# A nanobody against a Clostridiaceae Se/S carrier-like protein

The starting design is a 126-residue nanobody modelled against a putative Se/S carrier protein-like domain-containing protein from Clostridiaceae. Every structure and effect here is computed, and nothing is measured.

Target sequence: MKNMPEEESYYIAVFESKNHALQTYQHLEGLNLQQFQIIATPCKIKAGCSYSIRFDALEDLDVLIRETKRVHKKIASVYYVERTNRIRSFKKIKII

Starting binder: EVQLQASGGGLVQAGGSLRLSCAASGRTFNIQTMAWFRQAPGKEREFVTAISKSGGSTSYTDSVKGRFTISRDNAKNTVYLEMNSLKPEDTAVYYCATSNIRDVPDWSDEGDYFYWGQGTQVTVSS

In silico complex, binder last:
């Protein structure tokens, strides 16, 4: 039976701490911004192993940066994630 | 913003069966993992079982494997715990819990669960 995702791409924002990610996520949830999901940070990412925020469209990065600043938190890094044939790759993205 | 209502507890003889239910309401579309924890008198709360959003993955603590079955009905936002071959050591308050976190490698850490029900008492007499 198939149903394996063949390709998947998305973004994750990694925060300085688990608490920063959680507080930012709670703020986004309170604004009903459903495009943002909280995830366990993938262990292969250099920035840490805690919580991160996932989103699927690059244009939502501007929203995330704005709302993170409003709650006085800081995004440490953002990664573009691609999964092909069950292999995930991570590419760090410059935040301007 | 998610409310959980557990039910189905009661008093049962050893070897008996019970079925617990836990209905979620509120912002349920973000729920990923649903789980059951339990707390016996004088003991710390412990993980019992959890089920993925799709229902395709489950986890059980060793002491309940083969006796307990978790299931969920996403149309009703409800998780169930079918408990068979009950033993006096299963006596506890049973709590349902949910998490919005995706891709959690270990479902047994209660710190990863955002919302908790008030619990339902299960008492197994010998």
């Amino acid at each position: 039976m198939k149903n394996m995702p063949e390709e998947e791409s998305y973004y994750i924002a990694v925060f300085e701490s688990k608490n920063h990610a959680l507080q930012t996520y709670q703020h986004l949830e309170g604004l009903n911004l459903q495009q943002f999901q909280i995830i366990a940070t993938p262990c292969k990412i250099k920035a840490g192993c805690s919580y991160s925020i996932r989103f699927d469209a690059l244009e939502d990065l501007d929203v995330l940066i704005r709302e993170t600043k409003r709650v006085h938190k800081k995004i440490a890094s953002v990664y573009y994630v691609e999964r092909t044939n069950r292999i995930r790759s991570f590419k760090k993205i410059k935040i301007i | 913003e998610v409310q959980l209502q557990a039910s189905g507890g009661g008093l049962v003889q050893a070897g008996g069966s019970l079925r617990l239910s836990c209905a979620a309401s509120g912002r349920t579309f973000n729920i990923q993992t649903m789980a059951w924890f339990r707390q016996a008198p004088g003991k710390e709360r412990e993980f019992v079982t959890a089920i993925s959003k799709s229902g395709g993955s489950t986890s059980y603590t060793d002491s309940v494997k083969g006796r307990f079955t978790i299931s969920r009905d996403n149309a009703k936002n409800t998780v169930y715990l079918e408990m068979n071959s009950l033993k006096p050591e299963d006596t506890a308050v049973y709590y349902c819990a949910t998490s919005n976190i995706r891709d959690v490698p270990d479902w047994s850490d209660e710190g990863d669960y955002f919302y908790w029900g008030q619990g339902t008492q299960v008492t197994v007499s010998s």

Numbering runs sequentially along each chain, without an antibody scheme. The binder's CDR3 loop lies along a target strand, where R102 forms backbone hydrogen bonds with target I38 and A40. Binder I101 and F114 make nonpolar contacts, while D112 pairs with target K18. In CDR1, binder R27 and F29 reach target E29, N32 and Q34. All changes are to the binder, each mutant being built on and compared with the best design so far.

## Mutant 1

Q: Does V104->P in CDR3 affect how the binder binds the target?

A: It seems to: predicted binding weakens. Binder V104 only grazes target A40, yet the mutant has no reliable pose. Proline may restrict the backbone too much beside the strand pairing. V104 stays.

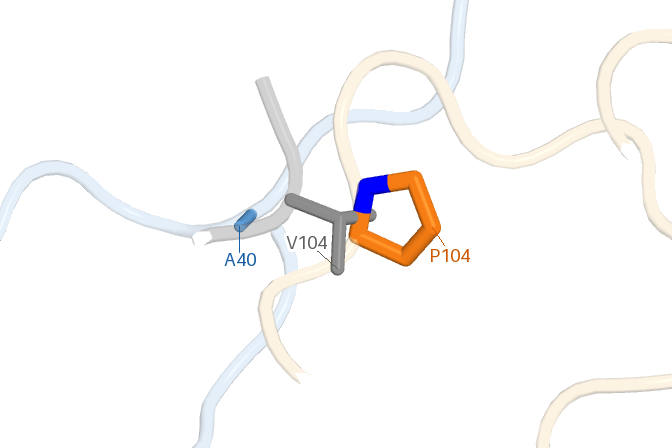
V104->P beside target A40, with the old side chain gray, the new one orange and target residues blue. These views use one predicted model apiece and draw its polar contacts as dashes; the text goes by what most predictions agree on, which may be fewer bonds.

## Mutant 2

Q: Is it true that F114->L in CDR3 would leave binding unaffected?

A: No, predicted binding drops. The phenyl ring rests on target L22 and I38, whereas leucine lies against target Y25. Binder I101 trades target A40 for L22, D109 gains a salt bridge to target K18, and D112 settles against target Y51. These gains apparently cannot replace the ring's fit, so F114 stays.

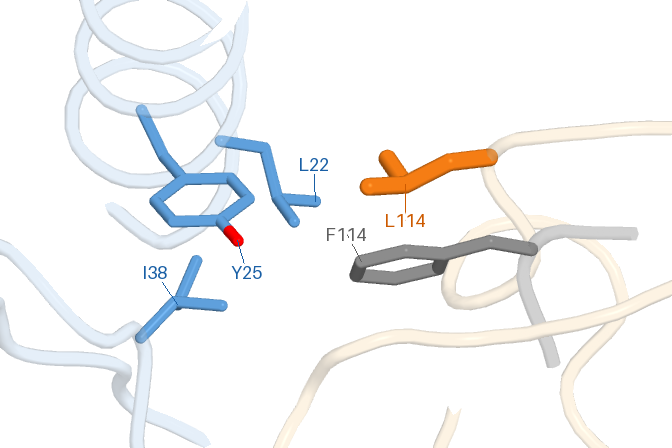
F114->L with target L22, Y25 and I38.

## Mutant 3

Q: How does a mutant with F29->S, D112->N and F114->L compare with the best design so far?

A: It probably underperforms by far, and its placement is uncertain. Binder F29 loses the ring that meets target Q34, and D112 loses the charge that pairs with target K18. F114->L alone retains a pose, so the other changes likely add harm. None is kept.

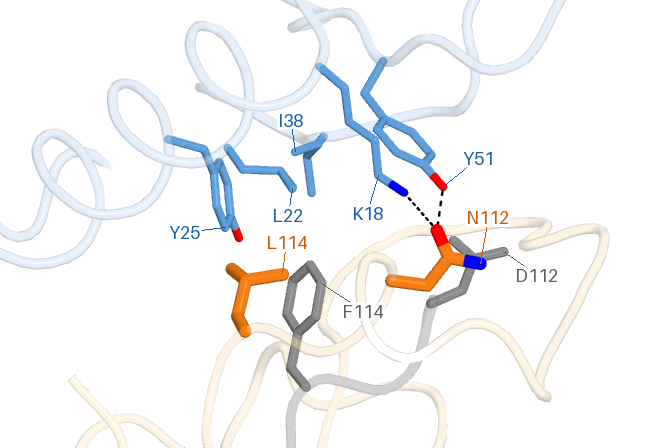
F114->L and D112->N with target K18, L22, Y25, I38 and Y51.

## Mutant 4

Q: Will the target be bound less tightly after R27->E and F114->Y?

A: Yes, much less tightly in the prediction, with no dependable pose. Binder R27 hydrogen-bonds to target N32 and the backbone of E29, and an acid there may be repelled. Tyrosine brings a hydroxyl toward nonpolar target L22 and I38. Either could be responsible, and both are dropped.

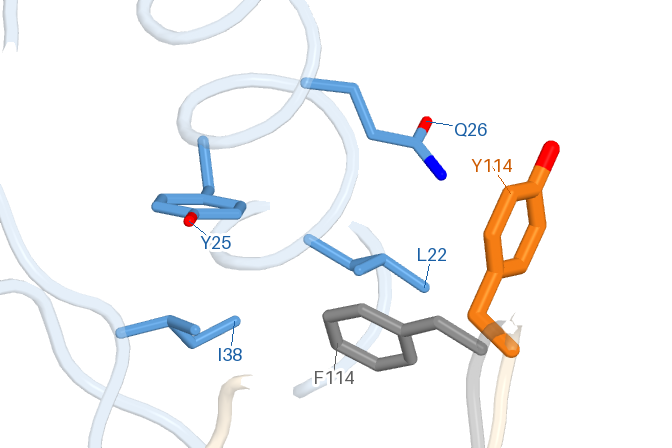
F114->Y laid onto the earlier design's pose, with target L22, Y25, Q26 and I38.

## Mutant 5

Q: Do N30->R in CDR1 and V104->L in CDR3 affect binding?

A: They seem to: predicted binding improves. Binder N30 hardly reaches target Y25 and E29. The longer, positive arginine lies against E29, forms a salt bridge with it and hydrogen-bonds to the backbone of target F36, although binder N100 loses its bond to E29. L104 still only brushes target A40. The new contacts suggest arginine helps, but neither change is tested alone. Both carry forward.

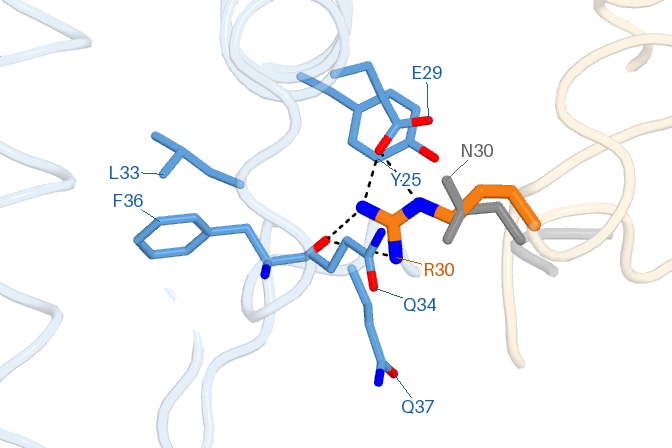
N30->R with target Y25, E29, L33, Q34, F36 and Q37.

## Mutant 6

Q: Is it true that R102->D in CDR3 would leave binding unaffected?

A: No, predicted binding drops steeply, and no pose is convincing. An acid might seem suited to nearby target R54. However, arginine also hydrogen-bonds to target Q37 and lays its carbon chain across Q37 and I39, a surface that short, charged aspartate probably covers poorly. R102 stays.

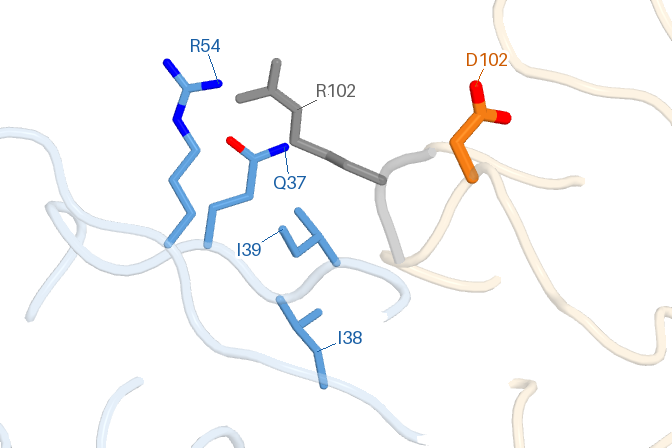
R102->D with target Q37, I38, I39 and R54.

## Mutant 7

Q: How does a mutant with N100->R and R102->I, both in CDR3, compare with the best design so far?

A: It probably underperforms. Binder R100 swaps a hydrogen bond and packing with target Y25 for a salt bridge to target E29. I102 keeps the strand pairing and packing but cannot hydrogen-bond to the Q37 side chain. Binder D103 gains a bridge to target R88, while R30 stops packing against E29 and F114 loses a contact with Y25. Two arginines may compete for one acid. Neither change is kept.

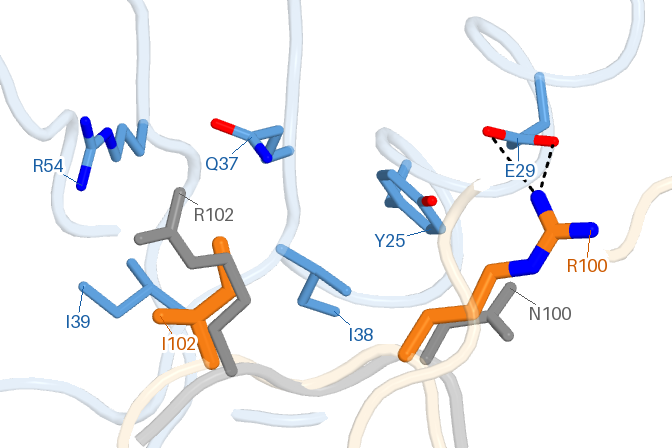
R102->I and N100->R with target Y25, E29, Q37, I38, I39 and R54.

## Mutant 8

Q: Will the target be bound less tightly after F29->S and N100->R?

A: Yes, far less tightly by prediction, and the binder cannot be placed with confidence. The changes remove the ring facing target Q34 and the amide bonded to target Y25. Losing both may loosen the two loops at once. Both are discarded.

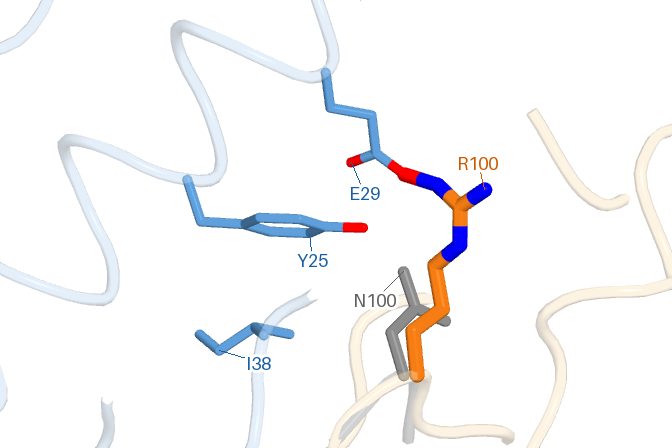
N100->R with target Y25, E29 and I38.

## Mutant 9

Q: Does I101->V in CDR3 affect binding?

A: It seems to: predicted binding improves. Valine, one carbon smaller, touches the same target residues, I38, I39, A40 and Y51. The contacts do not explain the gain, though the smaller group may fit more easily. V101 carries forward.

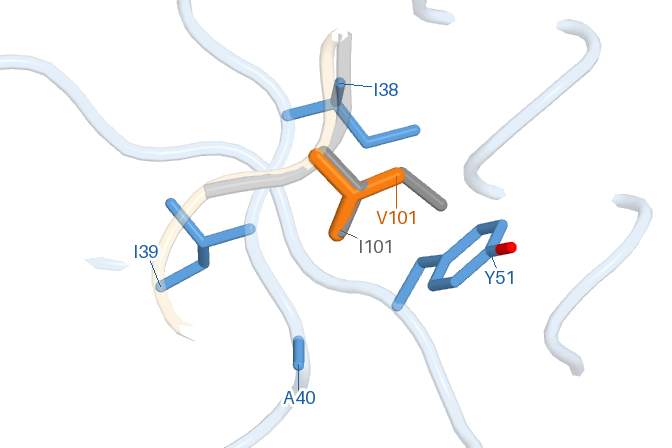
I101->V with target I38, I39, A40 and Y51.

## Mutant 10

Q: Is it true that R102->L and W107->F, both in CDR3, would leave binding unaffected?

A: No, predicted binding falls sharply, leaving no trustworthy pose. Leucine gives up arginine's hydrogen bond to target Q37. Binder W107 has no lasting target contact but might support the loop's shape. The two effects cannot be separated here, and the pair is dropped.

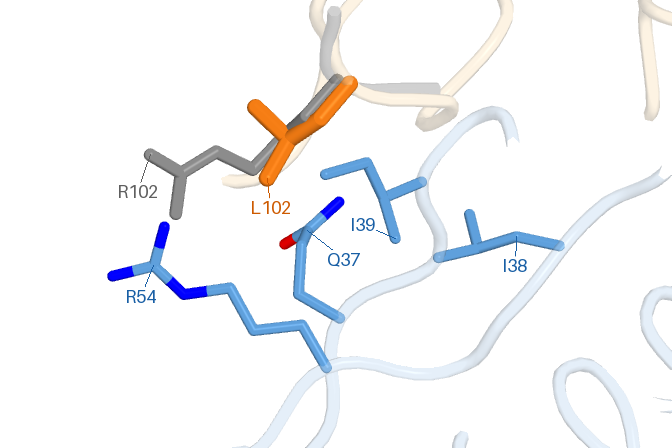
R102->L with target Q37, I38, I39 and R54.

## Mutant 11

Q: How does a mutant with R102->L, G111->P and Y115->D, all in CDR3, compare with the best design so far?

A: It probably outperforms it. Binder L102 keeps the strand pairing and covers target Q37 and I39 without placing a positive charge near target R54. P111, like glycine, merely skims target Y51 but may stiffen the loop. Position 115 makes no steady contact either way. No single change earns the credit, though leucine's acceptability here casts suspicion on W107->F in mutant 10. All three carry forward.

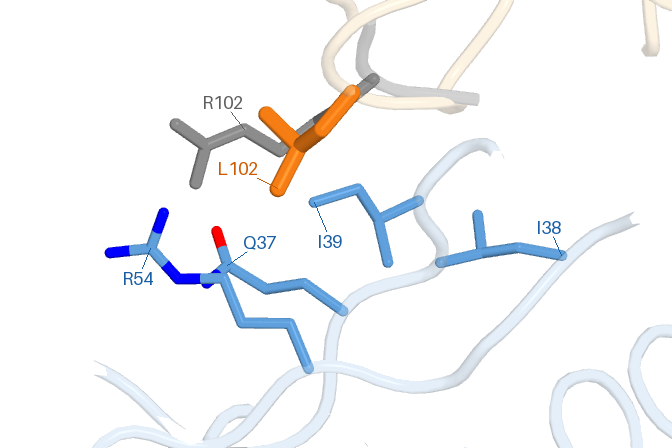
R102->L with target Q37, I38, I39 and R54.

## Mutant 12

Q: Will the target be bound less tightly after L102->S, D103->T and F114->D in CDR3?

A: Yes, much less tightly in the model, which finds no secure pose. Serine offers little to cover target Q37 and I39. Threonine lacks the charge with which binder D103 now bridges target R83 and R88. Aspartate puts a charge by nonpolar target L22 and I38. Any of these could hurt, and none is kept.

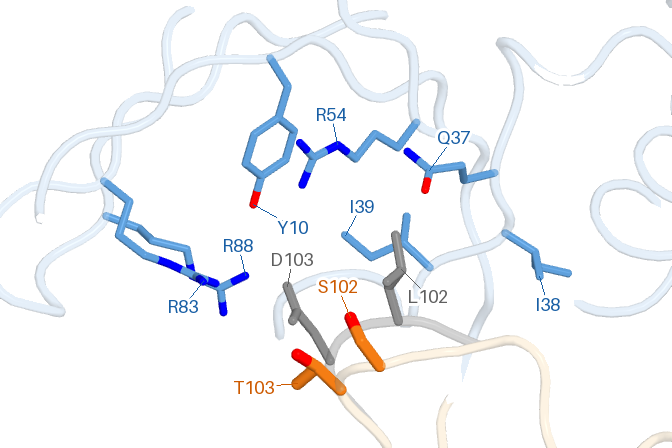
D103->T and L102->S laid onto the earlier design's pose, with target Y10, Q37, I38, I39, R54, R83 and R88.

## Mutant 13

Q: Do F29->G and L102->R affect binding?

A: They seem to: predicted binding weakens. Glycine loses touch with target Q34. Arginine regains its bond to target Q37 but again sits by positive R54. Binder R27 and R30 gain hydrogen bonds to the target backbone, yet R30 loses packing with target E29, and D103 loses target I39 and R88. The losses seem to outweigh the gains, so F29 and L102 stay.

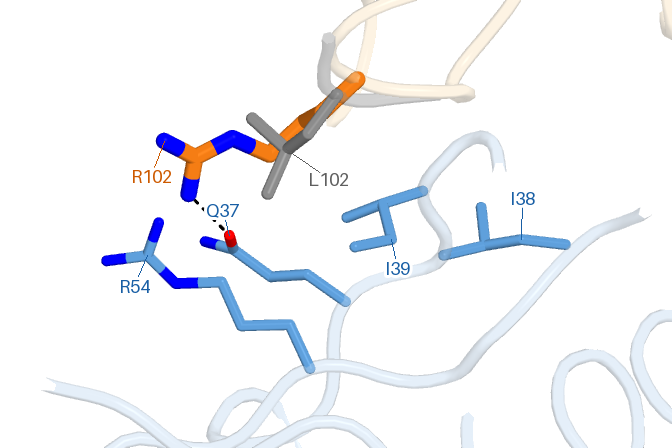
L102->R with target Q37, I38, I39 and R54.

## Mutant 14

Q: Is it true that F29->L, L104->F and D112->N would leave binding unaffected?

A: No, predicted binding drops greatly. Binder L29 does not hold target Q34, and F104 still only grazes target A40. Neutral N112 keeps the hydrogen bond to target Y51 but loses the K18 salt bridge, a plausible cost. Binder R27 also trades its bridge to target E29 for a backbone bond, and V101 leaves target I38. All three changes are dropped.

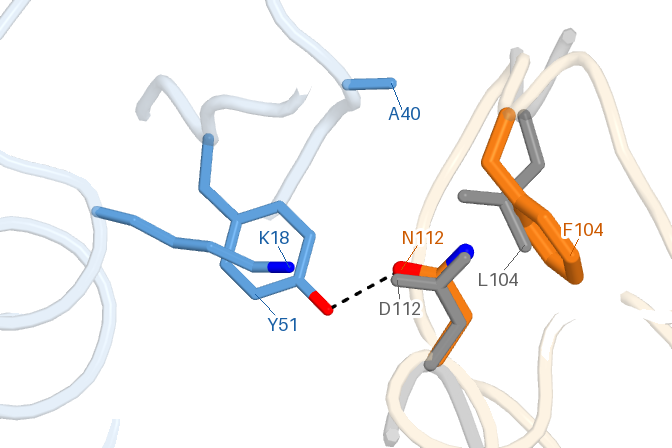
D112->N and L104->F with target K18, A40 and Y51.

## Mutant 15

Q: How does the D103->S mutant compare with the best design so far?

A: It probably underperforms by a wide margin. Aspartate rests on target I39 and bridges target R83 and R88, while serine only brushes target A40. Binder R27 also loses its bridge to target E29, and N100 its bond to target Y25. This lone change suggests that the acid anchors the wider interface. D103 stays.

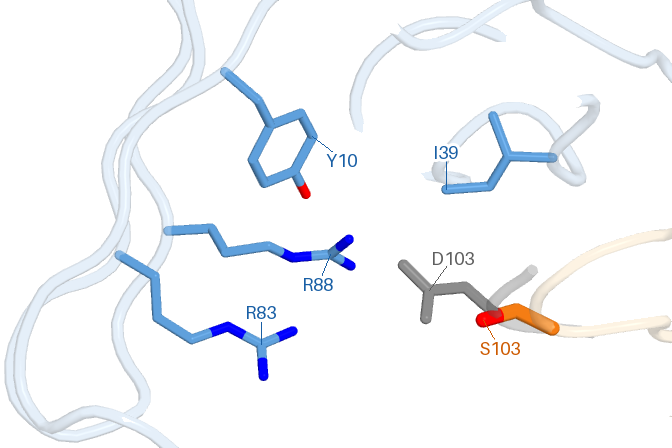
D103->S with target Y10, I39, R83 and R88.

## Mutant 16

Q: Will the target be bound less tightly after F29->L, D103->E and L104->I?

A: Yes, less tightly by prediction. Binder E103 keeps target I39 and R88 but misses R83, perhaps because its extra length shifts the charge. L29 again loses target Q34, I104 barely meets target A40, and binder R30 gains a bond to Q34's backbone. The cost cannot be assigned to one change, and none is kept.

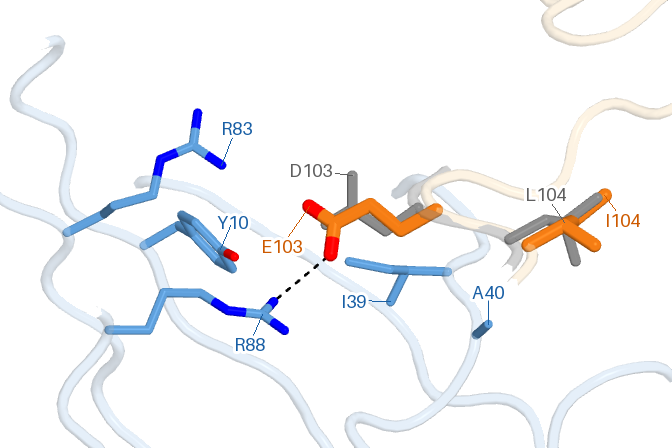
D103->E and L104->I with target Y10, I39, A40, R83 and R88.

## Mutant 17

Q: Do F29->Y, D103->S and P105->F affect binding?

A: They seem to: predicted binding weakens greatly. Binder Y29 preserves the contact with target Q34, and F105 loses proline's faint touch on target A40. S103 again lacks both salt bridges, which could suffice given mutant 15. The changes are discarded.

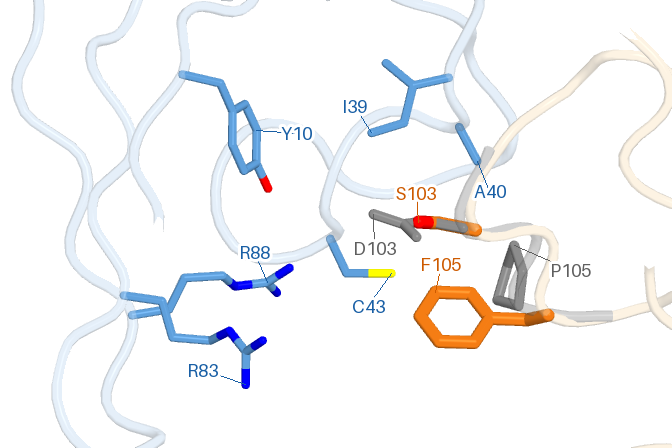
D103->S and P105->F with target Y10, I39, A40, C43, R83 and R88.

## The best design and what the target wants

The best design is mutant 11, which carries N30->R, I101->V, R102->L, V104->L, G111->P and Y115->D. Its modelled interface is confident, and it is predicted to bind far better than the start.

Final binder: EVQLQASGGGLVQAGGSLRLSCAASGRTFRIQTMAWFRQAPGKEREFVTAISKSGGSTSYTDSVKGRFTISRDNAKNTVYLEMNSLKPEDTAVYYCATSNVLDLPDWSDEPDYFDWGQGTQVTVSS

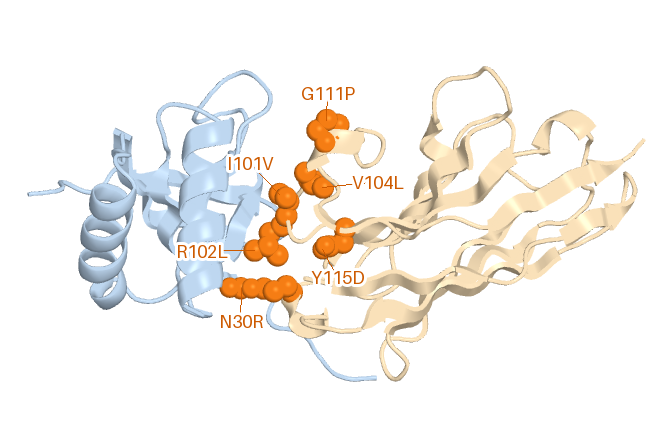
The final complex, with the target pale blue, the binder pale orange and side chains that differ from the start as orange spheres.

The predictions favor a CDR3 paired backbone to backbone with target I38 and A40. That stretch suits a small branched valine at binder 101, leucine at 102 over target Q37 and I39, and aspartate at 103 facing target R83 and R88. Nearby, they favor phenylalanine at binder 114 against target L22 and I38, aspartate at 112 for target K18 and Y51, and asparagine at 100 for target Y25. In CDR1, they favor arginines at 27 and 30 around target E29, and an aromatic ring at 29 against target Q34.

The clearest changes to avoid, each tested alone, are aspartate at binder 102, serine at 103, proline at 104 and leucine at 114. The predictions also discourage neutralizing D112, shrinking F29, making 27 acidic, placing arginine at 100 or replacing W107, though that evidence comes only from combined changes.